# Shaping a minibinder to a cysteine-rich VLP domain

The target is a cysteine-rich VLP domain-containing protein from Lachnospiraceae, possibly a single domain of it: MPRTEKQGGRICRRCLLYEMAESAEYQNVYAYIEGLDDEIRAPKALYEKRLSCCKSCGMLLSGMCRACGCFVELRAAIAANRCPYEKWQR

The starting design is a helical minibinder of 90 residues: SVREALLHLKILIALVHGYSEDLEAPGRRAREANLLLRNPSASDAEVARTFERAADMVIRIARRMGTRQGRRILRLAREFRRMYEAARRQ

Structure prediction before any mutation:
């Protein structure tokens, strides 16, 4: 079998942002999550449930959902957000 | 840079996603932005068009949120527009 040419950098397909060694880009996303007002923030249990769903979802790629185009940690953190493929109960 | 401004705007799309009346529009704008961010050869016109559509959508949705977070998102969207305009002039 031929070796792949992309052996020098590894992409963690199943990782959330906090699980990856990160550039400044990922740190900016964390800053936005931490800065959310409580009035729109998803409760902790809901947030964790949503992330569990996304972590097992086939659309996840390196912290980002291919369906919604957004980082799932950011999308899940806001109570009013929903899953575009309806994989969250809420 | 223009690309930095687009990256920040993409994050704002995730923040307003659940407040959109058209559930497909935020995902469409986010996926368009992702395509351009992955393409270093994208034309200035393509980037400008994508940025303006996403910014207009974010601003429109944020005005309707009626929350303190919505007012913060408006301020950020205007700031990223200024960053984008400054970067274009270079």
């Amino acid at each position: 079998m031929p070796r792949t040419e992309k052996q020098g950098g590894r992409i963690c397909r199943r990782c959330l942002l906090y699980e990856m060694a990160e550039s400044a880009e990922y740190q900016n996303v964390y800053a936005y999550i931490e800065g959310l007002d409580d009035e729109i923030r998803a409760p902790k249990a809901l947030y964790e449930k949503r992330l569990s769903c996304c972590k097992s979802c086939g659309m996840l790629l390196s912290g980002m959902c291919r369906a919604c185009g957004c980082f799932v940690e950011l999308r899940a953190a806001i109570a009013a957000n929903r899953c575009p493929y309806e994989k969250w109960q809420r | 840079s223009v690309r930095e401004a687009l990256l920040h705007l993409k994050i704002l799309i995730a923040l307003v996603h659940g407040y959109s009346e058209d559930l497909e529009a935020p995902g469409r704008r986010a996926r368009e932005a992702n395509l351009l961010l992955r393409n270093p050869s994208a034309s200035d016109a393509e980037v400008a068009r994508t940025f303006e559509r996403a910014a207009d959508m974010v601003i429109r949705i944020a005005r309707r949120m009626g929350t303190r977070q919505g007012r913060r998102i408006l301020r950020l969207a205007r700031e990223f527009r200024r960053m984008y305009e400054a970067a274009r002039r270079q």

Binder helix 1 lies across a largely hydrophobic surface formed by target V29, Y32, C70, F71, L74 and I78. Helix 2 meets the target loop around A67 and G69, while the start of helix 4 meets target G35 to I40, a stretch containing the acidic D37 and E39.

Nothing here is measured: the structures are computed, and each verdict on binding comes from a prediction of interface quality. Every mutant is made from the incumbent, the best design so far, and compared with it.

## A30F, R68E and R72I

A30F, R68E and R72I are predicted to destabilize the complex greatly. No reliable pose emerges, so explanations are inferences from the incumbent. Binder A30 sits against target G69, where a phenyl ring may not fit, and R68E brings negative charge toward the target's acidic stretch. R72I also removes a side chain that hydrogen-bonds to the target's G35 backbone.

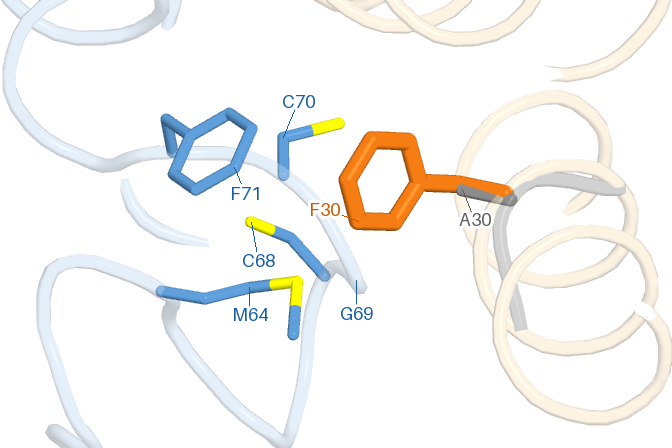
A30F, laid onto the earlier design's pose near target M64 and C68 to F71, with the old side chain gray, the new one orange and target residues blue. Dashes in these pictures mark polar contacts in a single prediction; only those that persist from model to model count as bonds in the text.

## K10E, I11W, L12R and A14V

With K10E, I11W, L12R and A14V, predicted affinity falls steeply. The binder can no longer be placed with confidence. In the incumbent, I11 rests on target V29, Y32 and L74, and A14 on target C70 and L74. Enlarging both could lift helix 1 off this surface, though the new charges may also contribute.

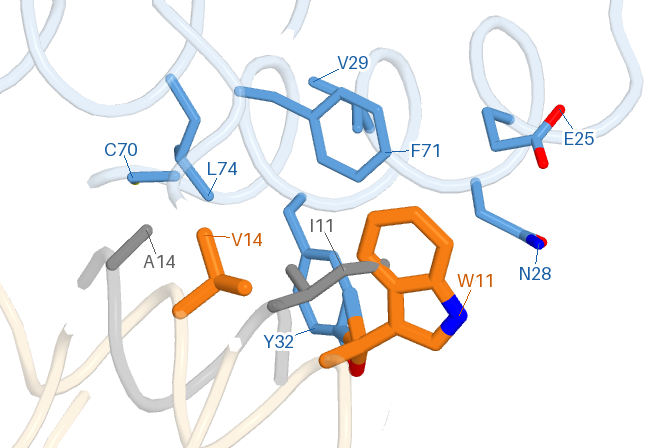
I11W and A14V with target V29, Y32, C70, F71 and L74.

## K10E, G18E and R31K

Computed binding goes down sharply with K10E, G18E and R31K, leaving no dependable model. Binder G18 approaches closely enough for its backbone to hydrogen-bond with target N81, and glutamate may obstruct that. The other mutations could disturb K10's packing on target F71 and R31's bond to the target's A67 backbone.

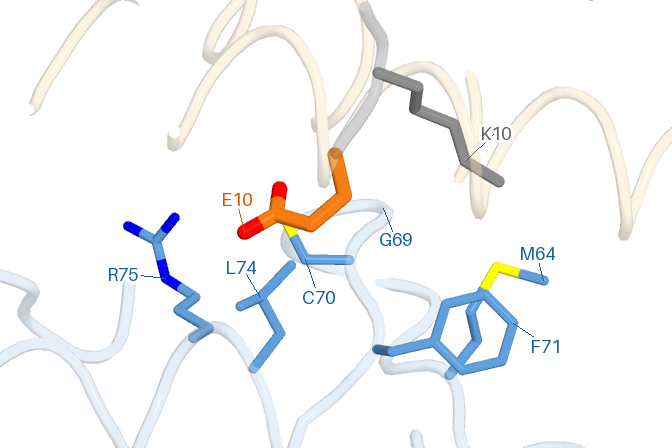
K10E beside target M64, G69, C70 and F71.

## H8W, I11M and H17M

H8W, I11M and H17M are predicted to impair binding severely. The pose becomes uncertain. Tryptophan may be unable to reproduce binder H8's hydrogen bond to target Y32, and flexible methionine may fill I11's hydrophobic seat less well. Binder H17 only grazes the target at this stage.

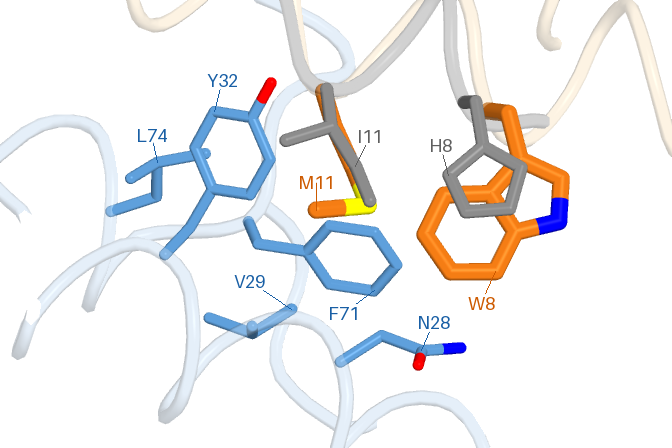
I11M and H8W with target N28, V29, Y32, F71 and L74.

## L15Q, T50V and R72K

Predicted affinity rises with L15Q, T50V and R72K, and this mutant becomes the incumbent. Binder Q15 keeps leucine's packing on target L74 and I78 and also reaches target L36. Its longer side chain plausibly offers methylene groups for packing despite the polar tip. K72 preserves the bond to the target's G35 backbone, and position 50 stays off the interface. Binder R68 gains packing on target D37 as Q69 loses one hydrogen bond there. No mutation can be credited alone.

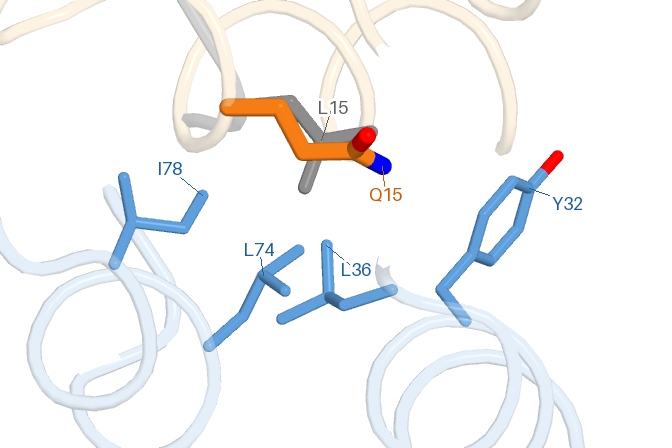
L15Q among target Y32, L36, L74 and I78.

## I11L, A33V and R53E

I11L, A33V and R53E are predicted to stabilize the complex, and all are carried forward. In the outgoing incumbent, I11 packs on target V29 and Y32; leucine adds target N28, F71 and L74. Binder H8 also settles on target Y32, and H17 on target R75. A better-seated helix 1 is a reasonable inference, but V33 and E53, neither in steady contact with the target, could act through the binder's fold.

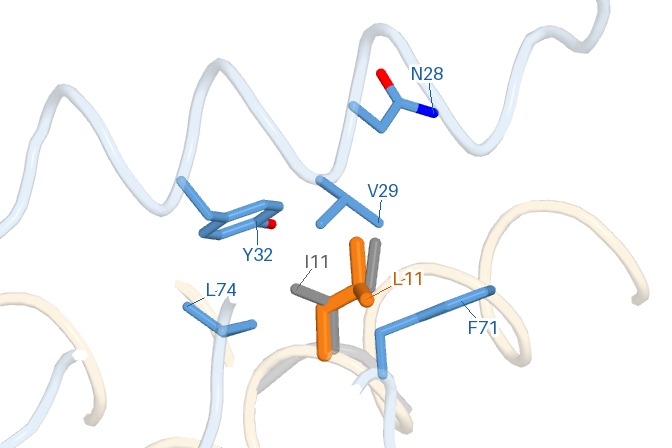
I11L with target N28, V29, Y32, F71 and L74.

## H8D, L11F, Y19R and Q69E

H8D, L11F, Y19R and Q69E are predicted to be very harmful. No trustworthy pose remains. Aspartate replaces the binder ring that packs and hydrogen-bonds on target Y32, phenylalanine may crowd L11's seat, and arginine replaces the tyrosine on target A80. Binder E69 would also risk repulsion from target D37.

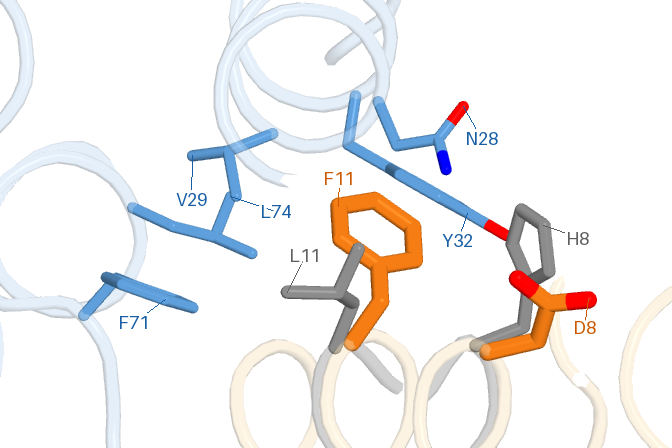
L11F and H8D, laid onto the earlier design's pose near target N28, V29, Y32, F71 and L74.

## K10L, G27Y, A30G and A45E

Computed binding goes up with K10L, G27Y, A30G and A45E, giving a new incumbent. Binder K10 and G27 only skim the outgoing incumbent's target surface, whereas L10 packs on target C70 and Y27 on target C68 and P84. Both suit these nonpolar loop residues.

G30 gives up alanine's packing on target G69 but may let helix 2 draw closer: binder R31 gains packing on target A67 and a backbone-to-backbone hydrogen bond with target C68. Binder H17 now rests on target C70 too, while E45 makes no steady contact. The individual contributions are unresolved.

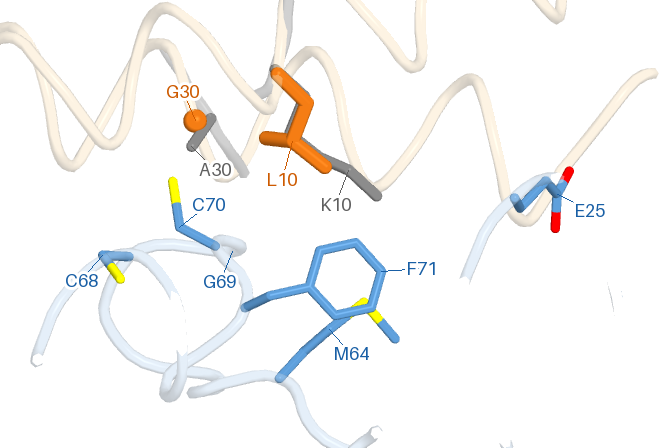
K10L and A30G with target E25, M64 and C68 to F71.

## L11I, I13M and G18A

L11I, I13M and G18A bring a large fall in predicted affinity. Isoleucine touches the same target residues as leucine, so the contacts do not implicate position 11. Binder M13 loses I13's packing on target C70. Binder A18 keeps the backbone bond to target N81 and packs on target A80, but Y19 loses its own contact there, perhaps displaced by the added methyl group.

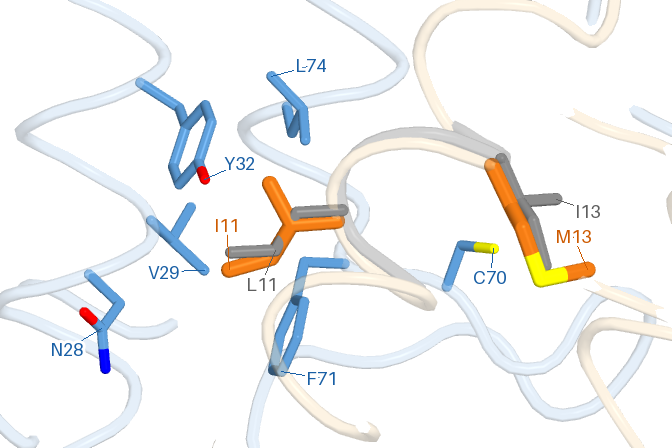
L11I and I13M with target V29, Y32, C70, F71 and L74.

## Y19K, R68A and L76M

Y19K, R68A and L76M are predicted to impair binding. Binder A68 loses arginine's salt bridge and packing with target D37, along with the backbone bond to target E39. Binder K19 hardly reaches target A80, and M76 makes no steady contact. With H8 and Q15 also shedding packing, the interface appears to loosen in several places.

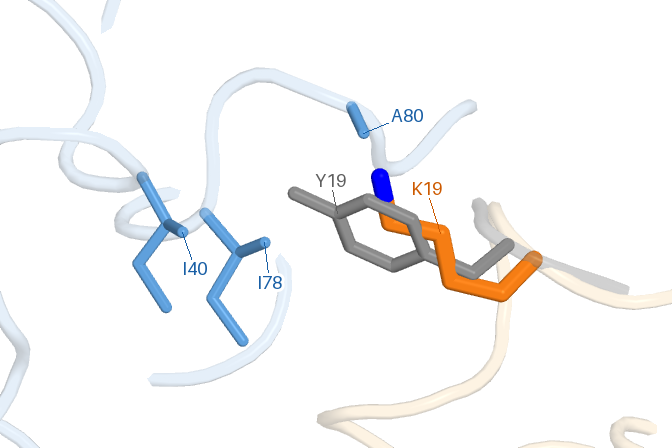
Y19K near target I40, I78 and A80.

## L10Y, L12V and I13V

Computed binding drops far with L10Y, L12V and I13V. Binder Y10 gains contacts, packing on target G69, C70 and F71 and hydrogen-bonding to the G69 backbone, and V12 packs on target Y32. However, binder N34 loses its hold on target G69, R31 loses its bond to target C68, and V13 leaves target C70. The tyrosine may win its place at the expense of helix 2.

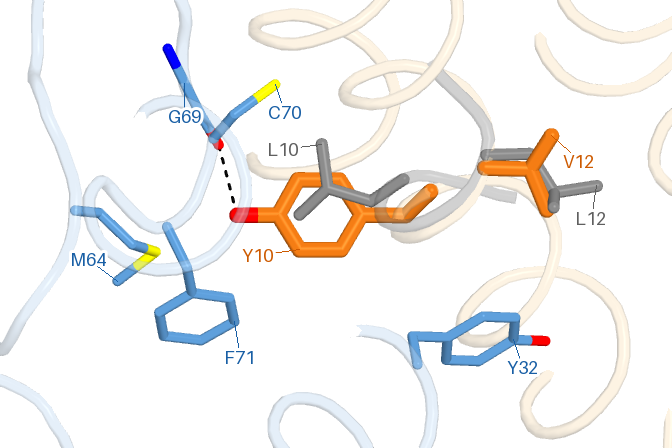
L10Y and L12V with target Y32, M64, G69, C70 and F71.

## L12F, R38L and Q69D

L12F, R38L and Q69D are predicted to destabilize the complex strongly. Binder positions 12 and 38 are marginal to the interface before and after. D69, however, loses glutamine's packing on target L36 and its bond to the target's D37 backbone, and puts a negative charge close to that aspartate. Repulsion is a likely contributor. Binder K72 also lets go of target G35.

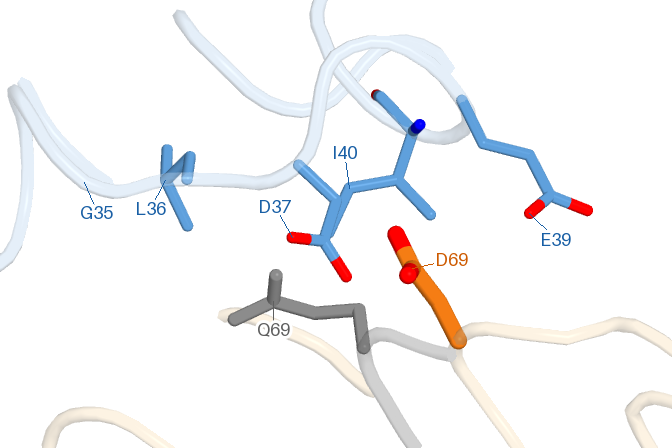
Q69D beside target G35, L36, D37, E39 and I40.

## A14Y, Y19L and R68K

Predicted affinity falls heavily with A14Y, Y19L and R68K, and no convincing pose survives. Lysine retains the charge that suits target D37, and leucine remains hydrophobic. The leading suspect is therefore the tyrosine at binder position 14, where alanine lies close against target C70 and L74.

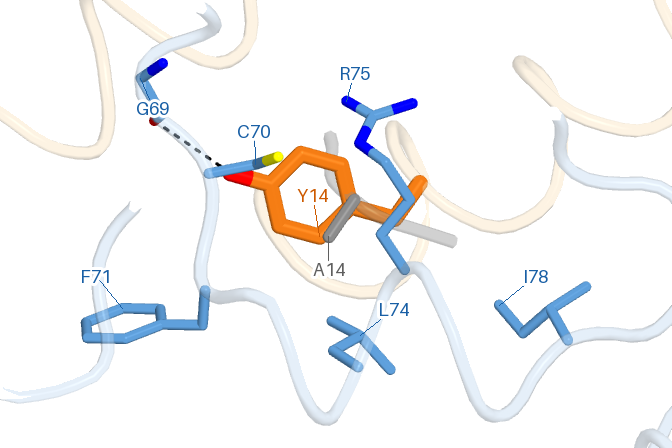
A14Y among target G69, C70, F71, L74, R75 and I78.

## H8F, Y19G and R31K

H8F, Y19G and R31K are predicted to be harmful. Binder F8 cannot make histidine's hydrogen bond to target Y32 and loses its packing too, while G19 leaves target A80. Binder K31 keeps the backbone pairing with target C68 but not arginine's bond to target A67. New packing by binder R3 and L7 apparently fails to compensate.

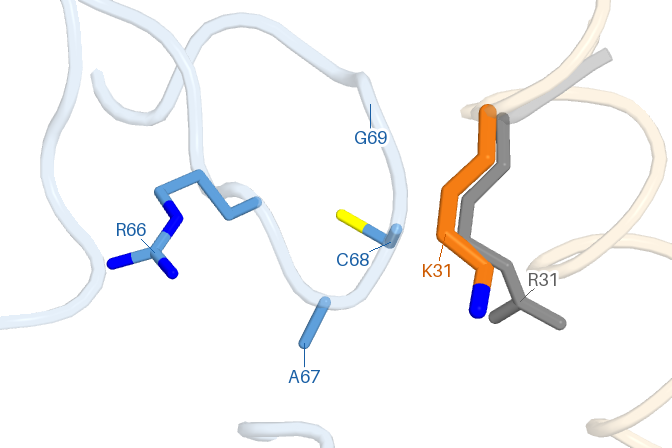
R31K alongside target R66, A67, C68 and G69.

## L10S, Q15N and Y19I

L10S, Q15N and Y19I are predicted to impair binding greatly. Binder S10 no longer packs on target C70, and I19 loses target A80. N15, a methylene shorter than glutamine, abandons target L36, L74 and I78 to pack and hydrogen-bond on target Y32. Binder H8 loses those same interactions, suggesting that the new bond merely replaces an old one.

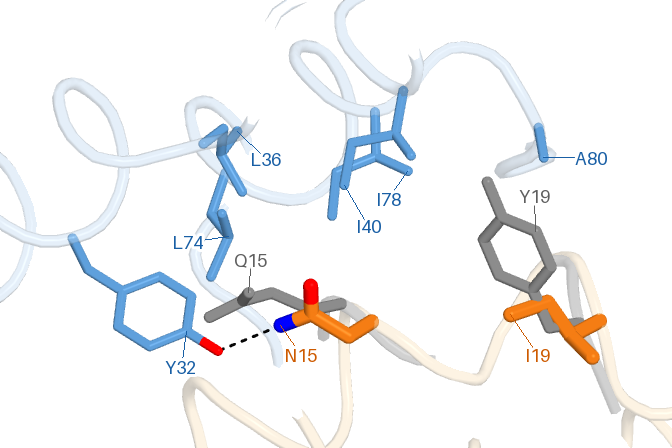
Q15N and Y19I with target Y32, L36, L74, I78 and A80.

## A14K, Y19L and F80W

With A14K, Y19L and F80W, computed binding goes down sharply, and the binder's placement is unreliable. Binder F80 only brushes target Y32 in the incumbent, whereas K14 would push a long, charged chain toward target C70 and L74. Every larger residue tried at position 14 accompanies a lost pose, although always alongside other mutations.

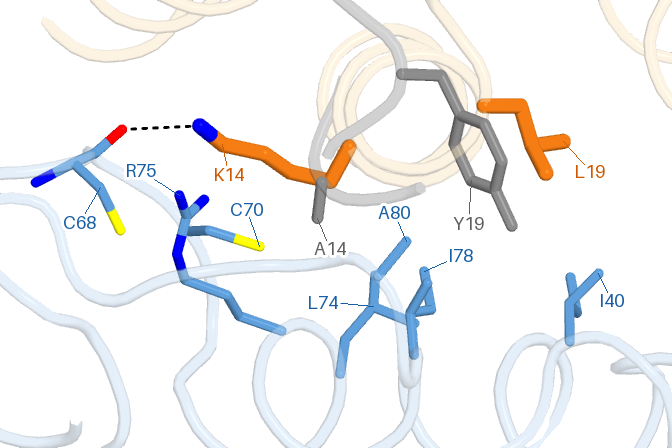
A14K and Y19L with target I40, C70, L74, I78 and A80.

## What the target asks of a binder

The best design carries K10L, I11L, L15Q, G27Y, A30G, A33V, A45E, T50V, R53E and R72K. It has a confidently modelled interface and is predicted to bind far better than the start: SVREALLHLLLLIAQVHGYSEDLEAPYRRGREVNLLLRNPSASDEEVARVFEEAADMVIRIARRMGTRQGRKILRLAREFRRMYEAARRQ

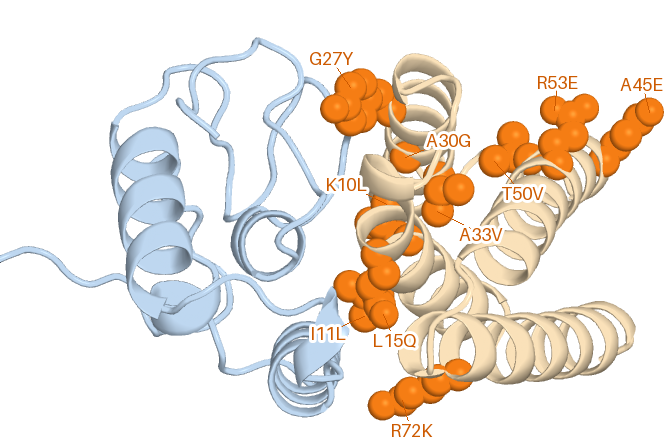
The final complex, with the target pale blue, the binder pale orange and side chains that differ from the start as orange spheres.

Because mutations come in groups, the preferences at single positions remain inferences. On binder helix 1, the predictions favor medium-sized aliphatic residues, L10, L11 and I13, over the target surface around V29, Y32, C70, F71 and L74. They favor small residues at 14 and 18, where the backbone bonds to target N81. Binder H8 supplies a hydrogen-bonding ring for target Y32, Q15 the reach to span target L36, L74 and I78, and Y19 a ring to cover target A80.

On helix 2, they favor Y27 against target C68 and P84, a small residue at 30, and R31 and N34 bonding to the target's loop backbone. On helix 4, they favor R68 paired with target D37, a neutral Q69, and a long basic residue at 72 reaching the target's G35 backbone.

The predictions argue against bulk at binder positions 14, 18 and 30, aromatic rings at 10 and 11, acids at 68 and 69, and new contacts that displace existing ones.